# Nanobody edits against a Dabb family protein from Actinomycetota

Target sequence: MLNHVVLLSFKESTTEEVIADITTSLTALAPKIPTVRNFSVNADLGLAEGNSQMIIMAEFDDLAGYELYRDHPAHQLVIKEKIMAELSHRAAVQYSS

Starting nanobody, numbered sequentially along the chain: QVQLQESGGGLVQAGGSLRLSCTTSGFTSSIKAVSWFRQAPGEEREFVGAIDLSSGTTDYADSVKGRFTISRDNAKNTFYLQMNSLKTEDTAVYYCAASSDNYYFFPEVNDYWGQGTQVTVSS

In silico complex, binder last:
Amino acid sequence: MLNHVVLLSFKESTTEEVIADITTSLTALAPKIPTVRNFSVNADLGLAEGNSQMIIMAEFDDLAGYELYRDHPAHQLVIKEKIMAELSHRAAVQYSS
Amino acid sequence: QVQLQESGGGLVQAGGSLRLSCTTSGFTSSIKAVSWFRQAPGEEREFVGAIDLSSGTTDYADSVKGRFTISRDNAKNTFYLQMNSLKTEDTAVYYCAASSDNYYFFPEVNDYWGQGTQVTVSS
């Protein structure tokens, strides 16, 4: 099982409404990409200063499944149209379980 | 081995134009984009623009949109950054970079970098 975790933080100018739209757009990717097994996108609770603002978690059977998700046109479109202008920081990790 | 080398930097007056070149070699099919970044003294590297190698689509930072254009010449393995209507705030070291990640607008996801070329815009 390949696990993929991404943390996103957004510019100060980015509103909660825009962040919610990004969450919705990313969540809608799961039914479009058949190799995604478990997929979630959640906002940070704001319990500590310096936290990232959004978490994306996804599971795949193997590397090929992850690569199909990474390269999927719908995923790339969300990044280019909704995330690129708003994002201030990204961190990511993949691990096996 | 993946290699990138910038050229074409120099001194130009505000309102002028300059074209940077990024000569590349050793690209694999996993490379998704070539991006341009710039770094002014004491600042972090800033995304300027990129070209997606599969679609040919270009993206630009808001600060340069409408003034800068990215193109490629496949026969020469070269990417260009055409910079028009230059401003003093465009003064920086310009880098080209290559990434296999969709988030190529962040410096940290770019695995391969050129050495940089200085662009200085005088008033």
């Amino acid at each position: 099982m390949l696990n993929h975790v991404v943390l996103l933080s957004f510019k100060e100018s980015t509103t909660e409404e825009v962040i919610a739209d990004i969450t919705t757009s990313l969540t809608a990717l799961a039914p479009k990409i058949p190799t995604v097994r478990n997929f979630s996108v959640n906002a940070d609770l704001g319990l500590a200063e310096g936290n990232s603002q959004m978490i994306i978690m996804a599971e795949f059977d193997d590397l090929a499944g992850y690569e199909l998700y990474r390269d999927h046109p719908a995923h790339q479109l969300v990044i280019k149209e909704k995330i690129m202008a708003e994002l201030s920081h990204r961190a990511a990790v993949q691990y096996s379980s | 081995q993946v290699q990138l080398q910038e050229s074409g930097g120099g001194l130009v007056q505000a309102g002028g134009s300059l074209r940077l070149s990024c000569t590349t070699s050793g690209f694999t099919s996993s490379i998704k984009a070539v991006s341009w970044f710039r770094q002014a003294p004491g600042e972090e590297r800033e995304f300027v623009g990129a070209i997606d190698l599969s679609s040919g689509t270009t993206d630009y930072a808001d600060s340069v949109k409408g003034r800068f254009t990215i193109s490629r010449d496949n026969a020469k393995n070269t990417f260009y950054l055409q910079m028009n209507s230059l401003k003093t705030e465009d003064t920086a070291v310009y880098y080209c970079a290559a990434s296999s990640d969709n988030y190529y607008f962040f410096p940290e996801v770019n695995d391969y970098w050129g050495q940089g070329t200085q662009v200085t815009v005088s008033s």

Every structure and every effect of an edit described here is computed, not measured.

## The CDR3 loop

Our first mutant is N102→M + Y103→M, in the binder's CDR3. The starting design, our baseline, cannot be placed reliably on the target, so we cannot say what either residue touches. Does predicted binding go down? Yes, it does. The mutant cannot be placed either, so no contacts explain the loss, and we keep the baseline.

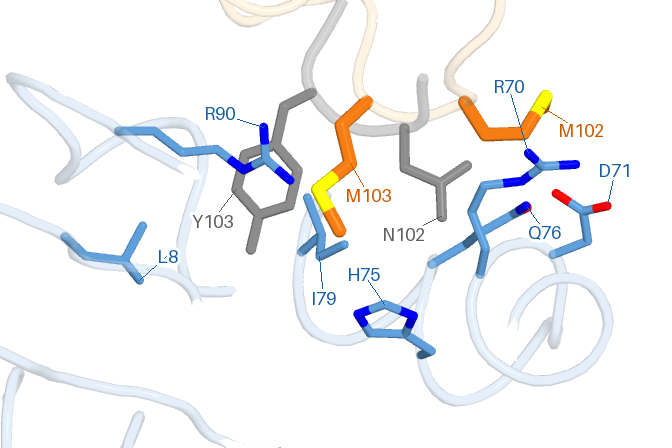
Binder edits N102→M + Y103→M near target R70, D71, I79 and R90, with old side chains gray, new ones orange and target residues blue. Throughout, dashed lines are the polar contacts of just the one model drawn; the description keeps to bonds found in a majority of the models.

How does F105→V, which trades a CDR3 ring with unknown partners for a small branched side chain, affect the favorability of binding? In the prediction, it is about the same. The binding mode remains unresolved, so we learn little about this position, and F105 stays.

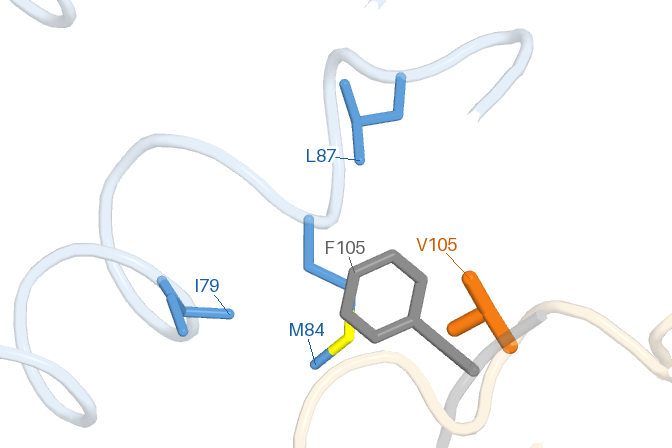
Binder edit F105→V with target I79, M84 and L87.

True or false: Y104→G + F106→E, which removes two CDR3 rings whose contacts are also unknown, binds less tightly than the baseline? True, it is predicted to bind less tightly, and we drop it. With no trustworthy arrangement to inspect, we cannot tell which edit is responsible.

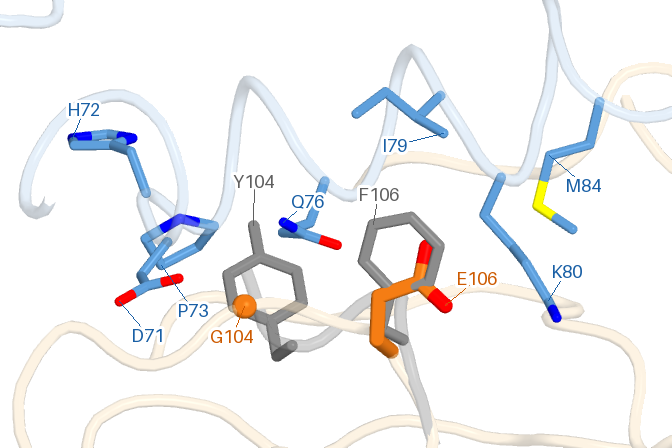
Binder edits Y104→G + F106→E near target D71, Q76, K80 and M84, with the old binder laid onto the new pose.

## CDR2 and CDR3 together

Now take D52→V + F106→L, which removes a negative charge from CDR2 and makes a CDR3 aromatic residue aliphatic. Neither old residue has known partners. Would you call this a gain or a loss? Seemingly a large gain in predicted binding, and this mutant becomes the baseline.

The binder now takes a definite position, with its L106 against target L87 and R90, while its V52 makes no consistent contact. Leucine may fit better than the ring, or losing the charge may help indirectly. The edits come together, so neither can claim the credit.

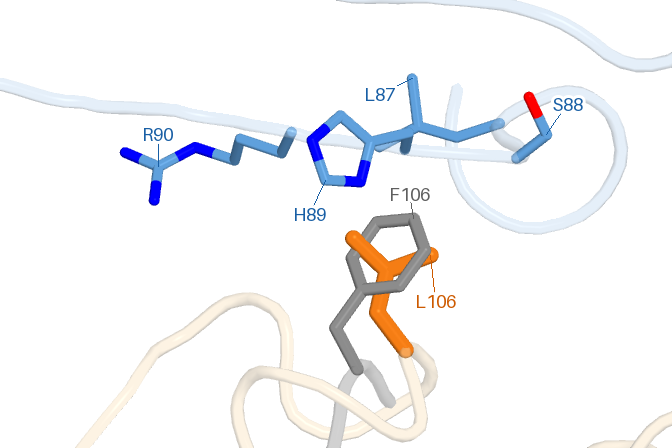
Binder edit F106→L with target L87, S88, H89 and R90.

## The target surface around I79, M84 and L87

Binder F105 now rests on target I79, M84 and L87, all hydrophobic. Suppose a colleague thinks F105→M binds more poorly than the baseline. Do you agree? The prediction does, so F105 stays. Of those partners, methionine keeps only M84. Binder N102 picks up target I79, and binder L106 reaches target S88 and H89, but these additions apparently cannot replace a ring that spans the patch.

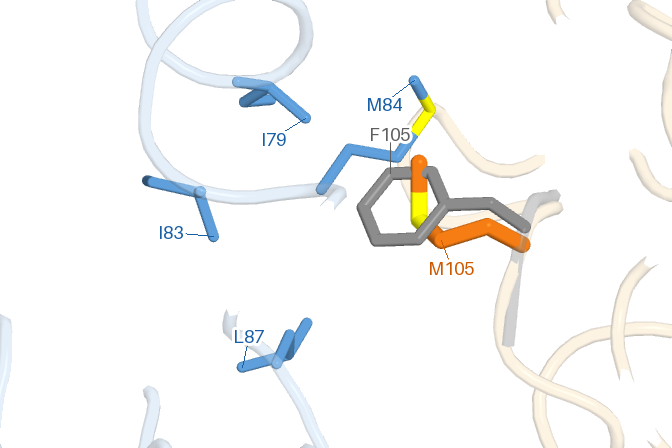
Binder edit F105→M with target I79, I83, M84 and L87.

Imagine instead a binder that differs from the baseline only by F105→W, offering that same patch a larger ring. How would its affinity compare? It is predicted to be lower, and we keep phenylalanine. Tryptophan still meets target I79, M84 and L87, so the contacts do not explain the loss. Perhaps its bulk fits less comfortably.

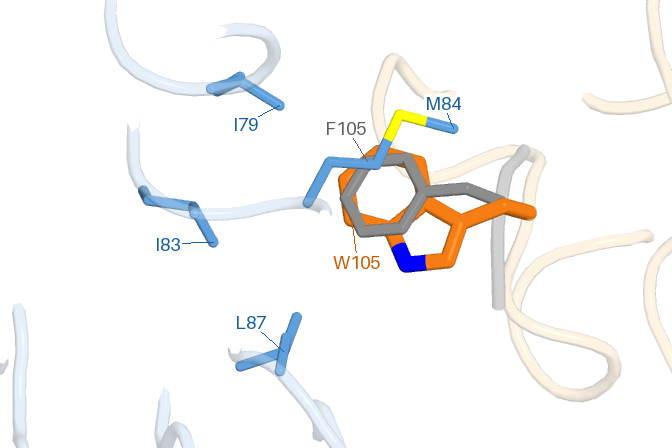
Binder edit F105→W with target I79, I83, M84 and L87.

What about F105→V on this baseline, where the ring lies across target I79, M84 and L87: does binding go down? Yes, predicted binding falls sharply, and the edit is discarded. The binder loses its well-defined position, plausibly because valine is too short to cover the patch. The same edit probably looked harmless earlier because there was no settled interface to disrupt.

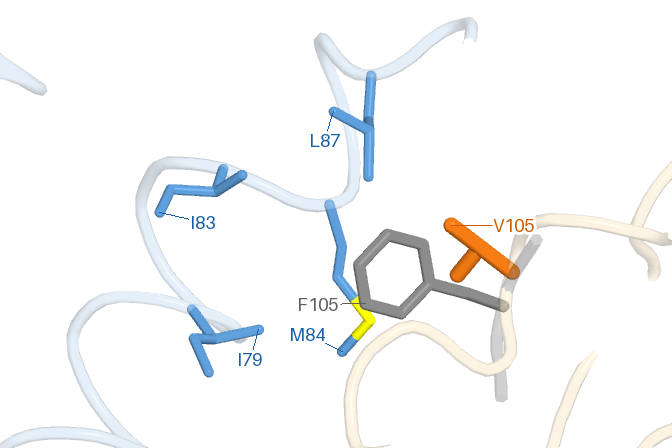
Binder edit F105→V with target I79, I83, M84 and L87.

Nearby in CDR3, Y103 leans on target I79, L87 and R90. How does Y103→W affect the favorability of binding? It goes up in the prediction, and W103 joins the baseline. Tryptophan keeps those partners and adds target I83, although binder E108 loses a hydrogen bond to target H89. The broader ring likely buries more nonpolar surface, enough to outweigh that loss.

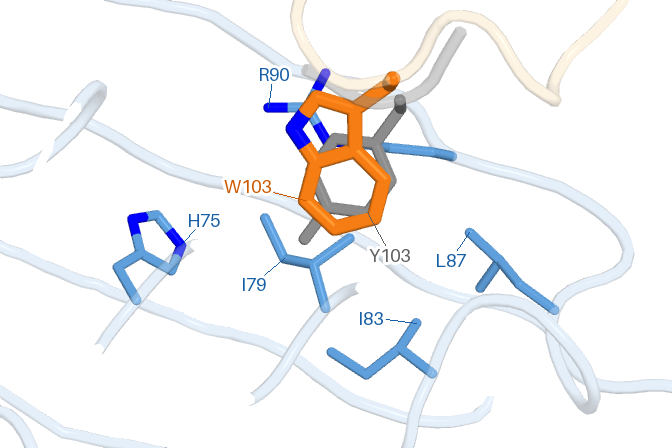
Binder edit Y103→W with target H75, I79, I83, L87 and R90.

Binder T57, in CDR2, has no regular partner, while F105 covers target I79, M84 and L87. True or false: T57→S + F105→W binds less tightly than the baseline? True, by a wide predicted margin, so we keep neither edit. S57 only grazes target K80, and W105 holds target I79 and M84 but misses L87. Tryptophan has already hurt here on its own, making it a likely contributor, though serine may add to the damage.

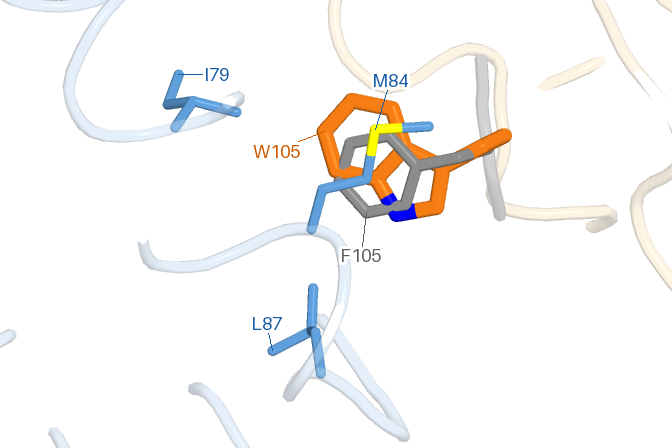
Binder edit F105→W with target I79, M84 and L87.

In CDR3, L106 sits against target L87 and R90. Is shortening it with L106→V a gain or a loss, in your view? A predicted loss, so leucine stays. Valine keeps target R90 but no longer reaches L87. Binder N102 gains a hydrogen bond to target Q76, and binder W103 meets target L8, yet the missing reach seems to matter more.

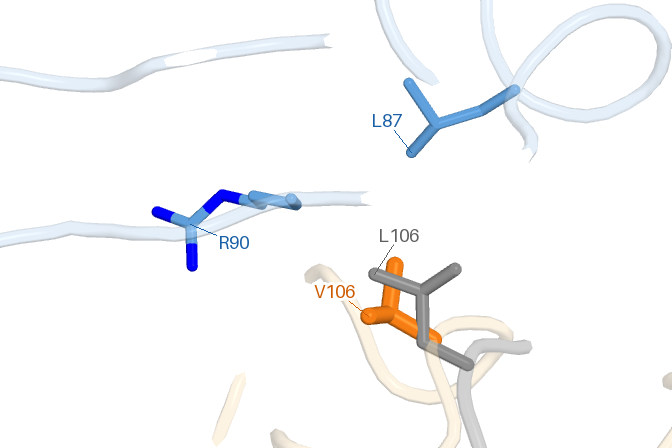
Binder edit L106→V with target L87 and R90.

## The polar rim and the site around binder position 103

Binder D59, in CDR2, forms a salt bridge with target K80 and touches M84. Binder N102 hydrogen-bonds to target D71 and the backbone of R70. Our colleague expects D59→E + N102→S to bind more poorly. Is that so? Yes, far more poorly in the prediction, and the baseline stands.

E59 still touches target K80 and M84, but the salt bridge is gone. S102 keeps the backbone bond and exchanges target D71 for Q76. Polar interactions depend on distance and angle, so either change in side-chain length could be costly, however conservative it looks.

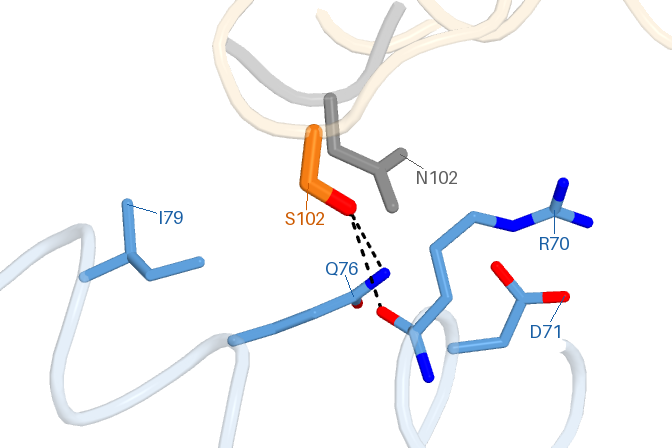
Binder edit N102→S with target R70, D71, Q76 and I79.

Binder W103 lies against target I79, I83, L87 and R90, while E108, also in CDR3, just brushes target H89 and R90. Imagine changing only these, with W103→M + E108→L. How would affinity compare? It is predicted to be much lower, and we set the mutant aside. No reliable complex emerges. Losing the large ring is a plausible cause, but we cannot separate it from losing the charge.

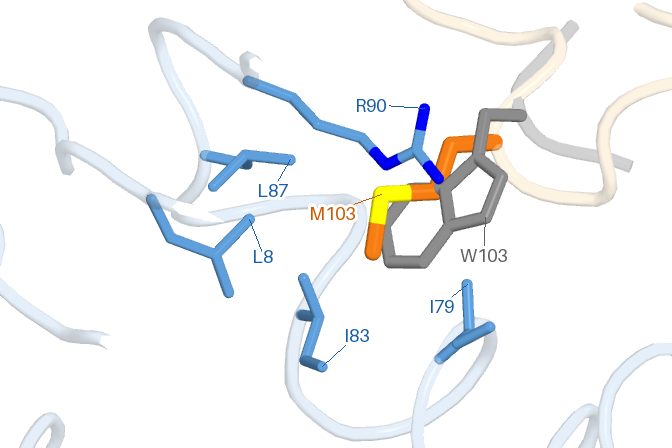
Binder edit W103→M with target L8, I79, I83, L87 and R90.

The mutant K32→Q + W103→M pairs that same ring replacement with an edit in CDR1, where K32 makes a salt bridge with target D71 and sits near the like-charged target R70. Does binding go down? Yes, steeply, according to the prediction, so both old residues stay.

Q32 rests on target R70 with no salt bridge to D71, while M103 keeps the tryptophan's partners and adds target L8. Elsewhere, binder D101 gains a salt bridge with target R90, and binder E108 a hydrogen bond to target H89. Binder N102 trades its bond to target D71 for contact with I79, and binder L106 leaves target R90. The lost links to D71 may matter, or a slender chain may fill the site less well than a ring.

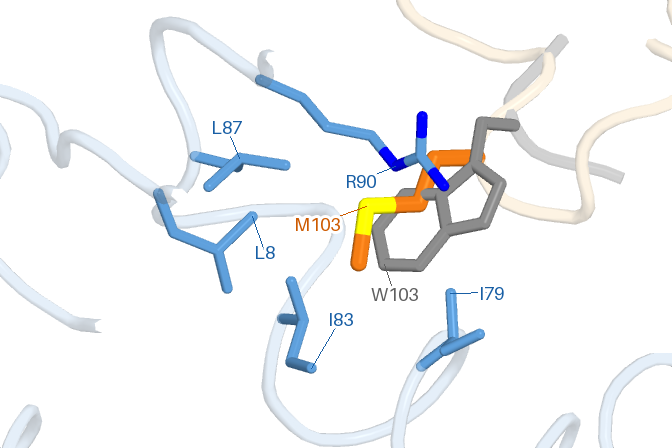
Binder edit W103→M with target L8, I79, I83, L87 and R90.

Return to binder N102, with its hydrogen bonds to target D71 and the R70 backbone. What does N102→Y do to the favorability of binding? It raises it in the prediction, and we carry Y102 forward. Tyrosine gives up those bonds and lies against target R70, D71 and Q76. Binder D101 now also meets target R70, and binder W103 reaches target L8. Broad packing seems able to repay lost hydrogen bonds, even on a polar surface.

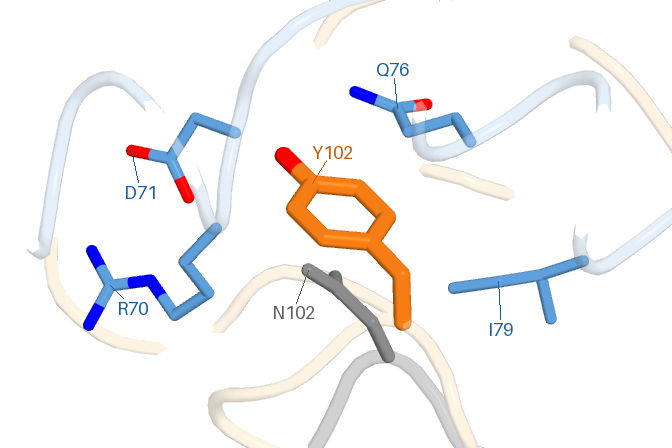
Binder edit N102→Y with target R70, D71, Q76 and I79.

In CDR2, V52 now makes only glancing contact with target Q76. True or false: V52→R binds less tightly than the baseline? True, as modelled, so valine stays. Arginine hydrogen-bonds to both the side chain and the backbone of target Q76, but binder D59 loses its packing against target K80, as does binder Y102 against target R70. The long, charged side chain may unsettle its neighbors at a cost greater than its bonds are worth.

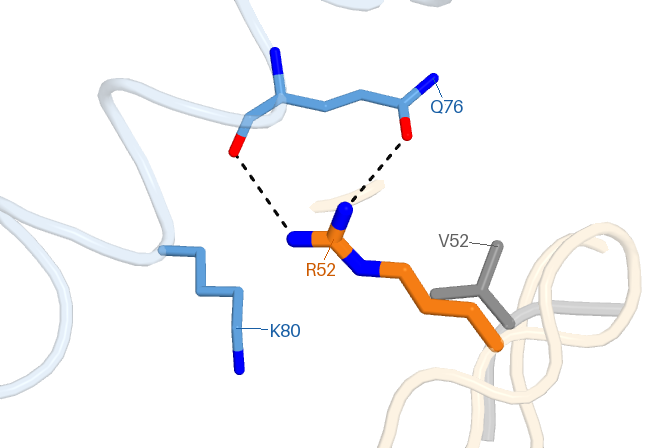
Binder edit V52→R with target Q76 and K80.

Binder W103 now touches target L8, I79, I83, L87 and R90. Would you judge W103→V a gain or a loss? A large predicted loss, leaving the baseline unchanged. The mutant has no dependable placement on the target. Valine is hydrophobic but probably far too small, which fits tryptophan outperforming tyrosine here.

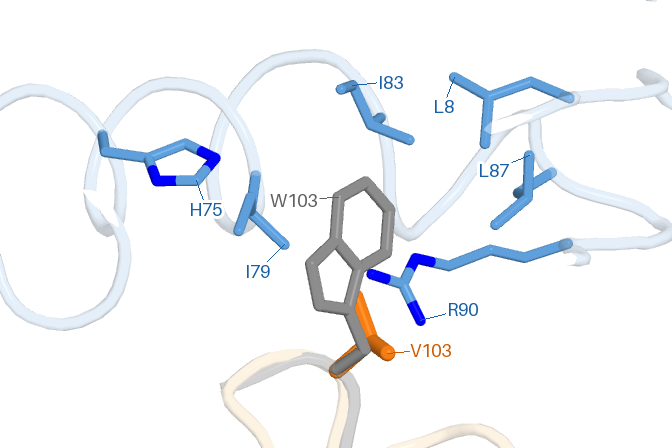
Binder edit W103→V, laid onto the earlier design's pose, with target L8, I79, I83, L87 and R90.

## The whole interface

The best design carries D52→V + N102→Y + Y103→W + F106→L. It is predicted to bind far better than the start, with a confidently modelled interface.

Its sequence is: QVQLQESGGGLVQAGGSLRLSCTTSGFTSSIKAVSWFRQAPGEEREFVGAIVLSSGTTDYADSVKGRFTISRDNAKNTFYLQMNSLKTEDTAVYYCAASSDYWYFLPEVNDYWGQGTQVTVSS

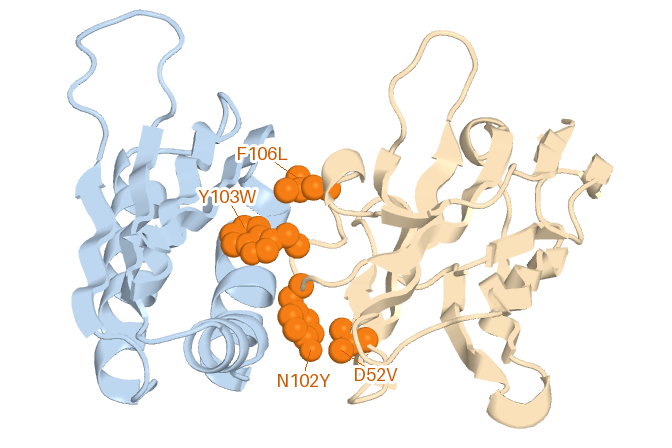
The final complex, with the target pale blue, the binder pale orange and side chains that differ from the start as orange spheres.

So what does this target want? The predictions favor a hydrophobic CDR3 core with each side chain sized for its place. Binder position 103 prefers tryptophan, spread over target L8, I79, I83, L87 and R90. Position 105 prefers phenylalanine, on target I79, M84 and L87, and position 106 prefers leucine, long enough to reach target L87 as well as R90.

Around that core, they favor tyrosine at binder position 102, against target R70, D71 and Q76. The best design also keeps salt bridges from binder K32 to target D71 and from binder D59 to target K80, though neither is tested alone. Binder T57 and D101 add packing against target K80 and R70, respectively.

The predictions argue against shrinking binder positions 103, 105 or 106, enlarging 105 to tryptophan, or replacing the valine at 52 with arginine. They also suggest judging any new contact by what it displaces elsewhere in the interface.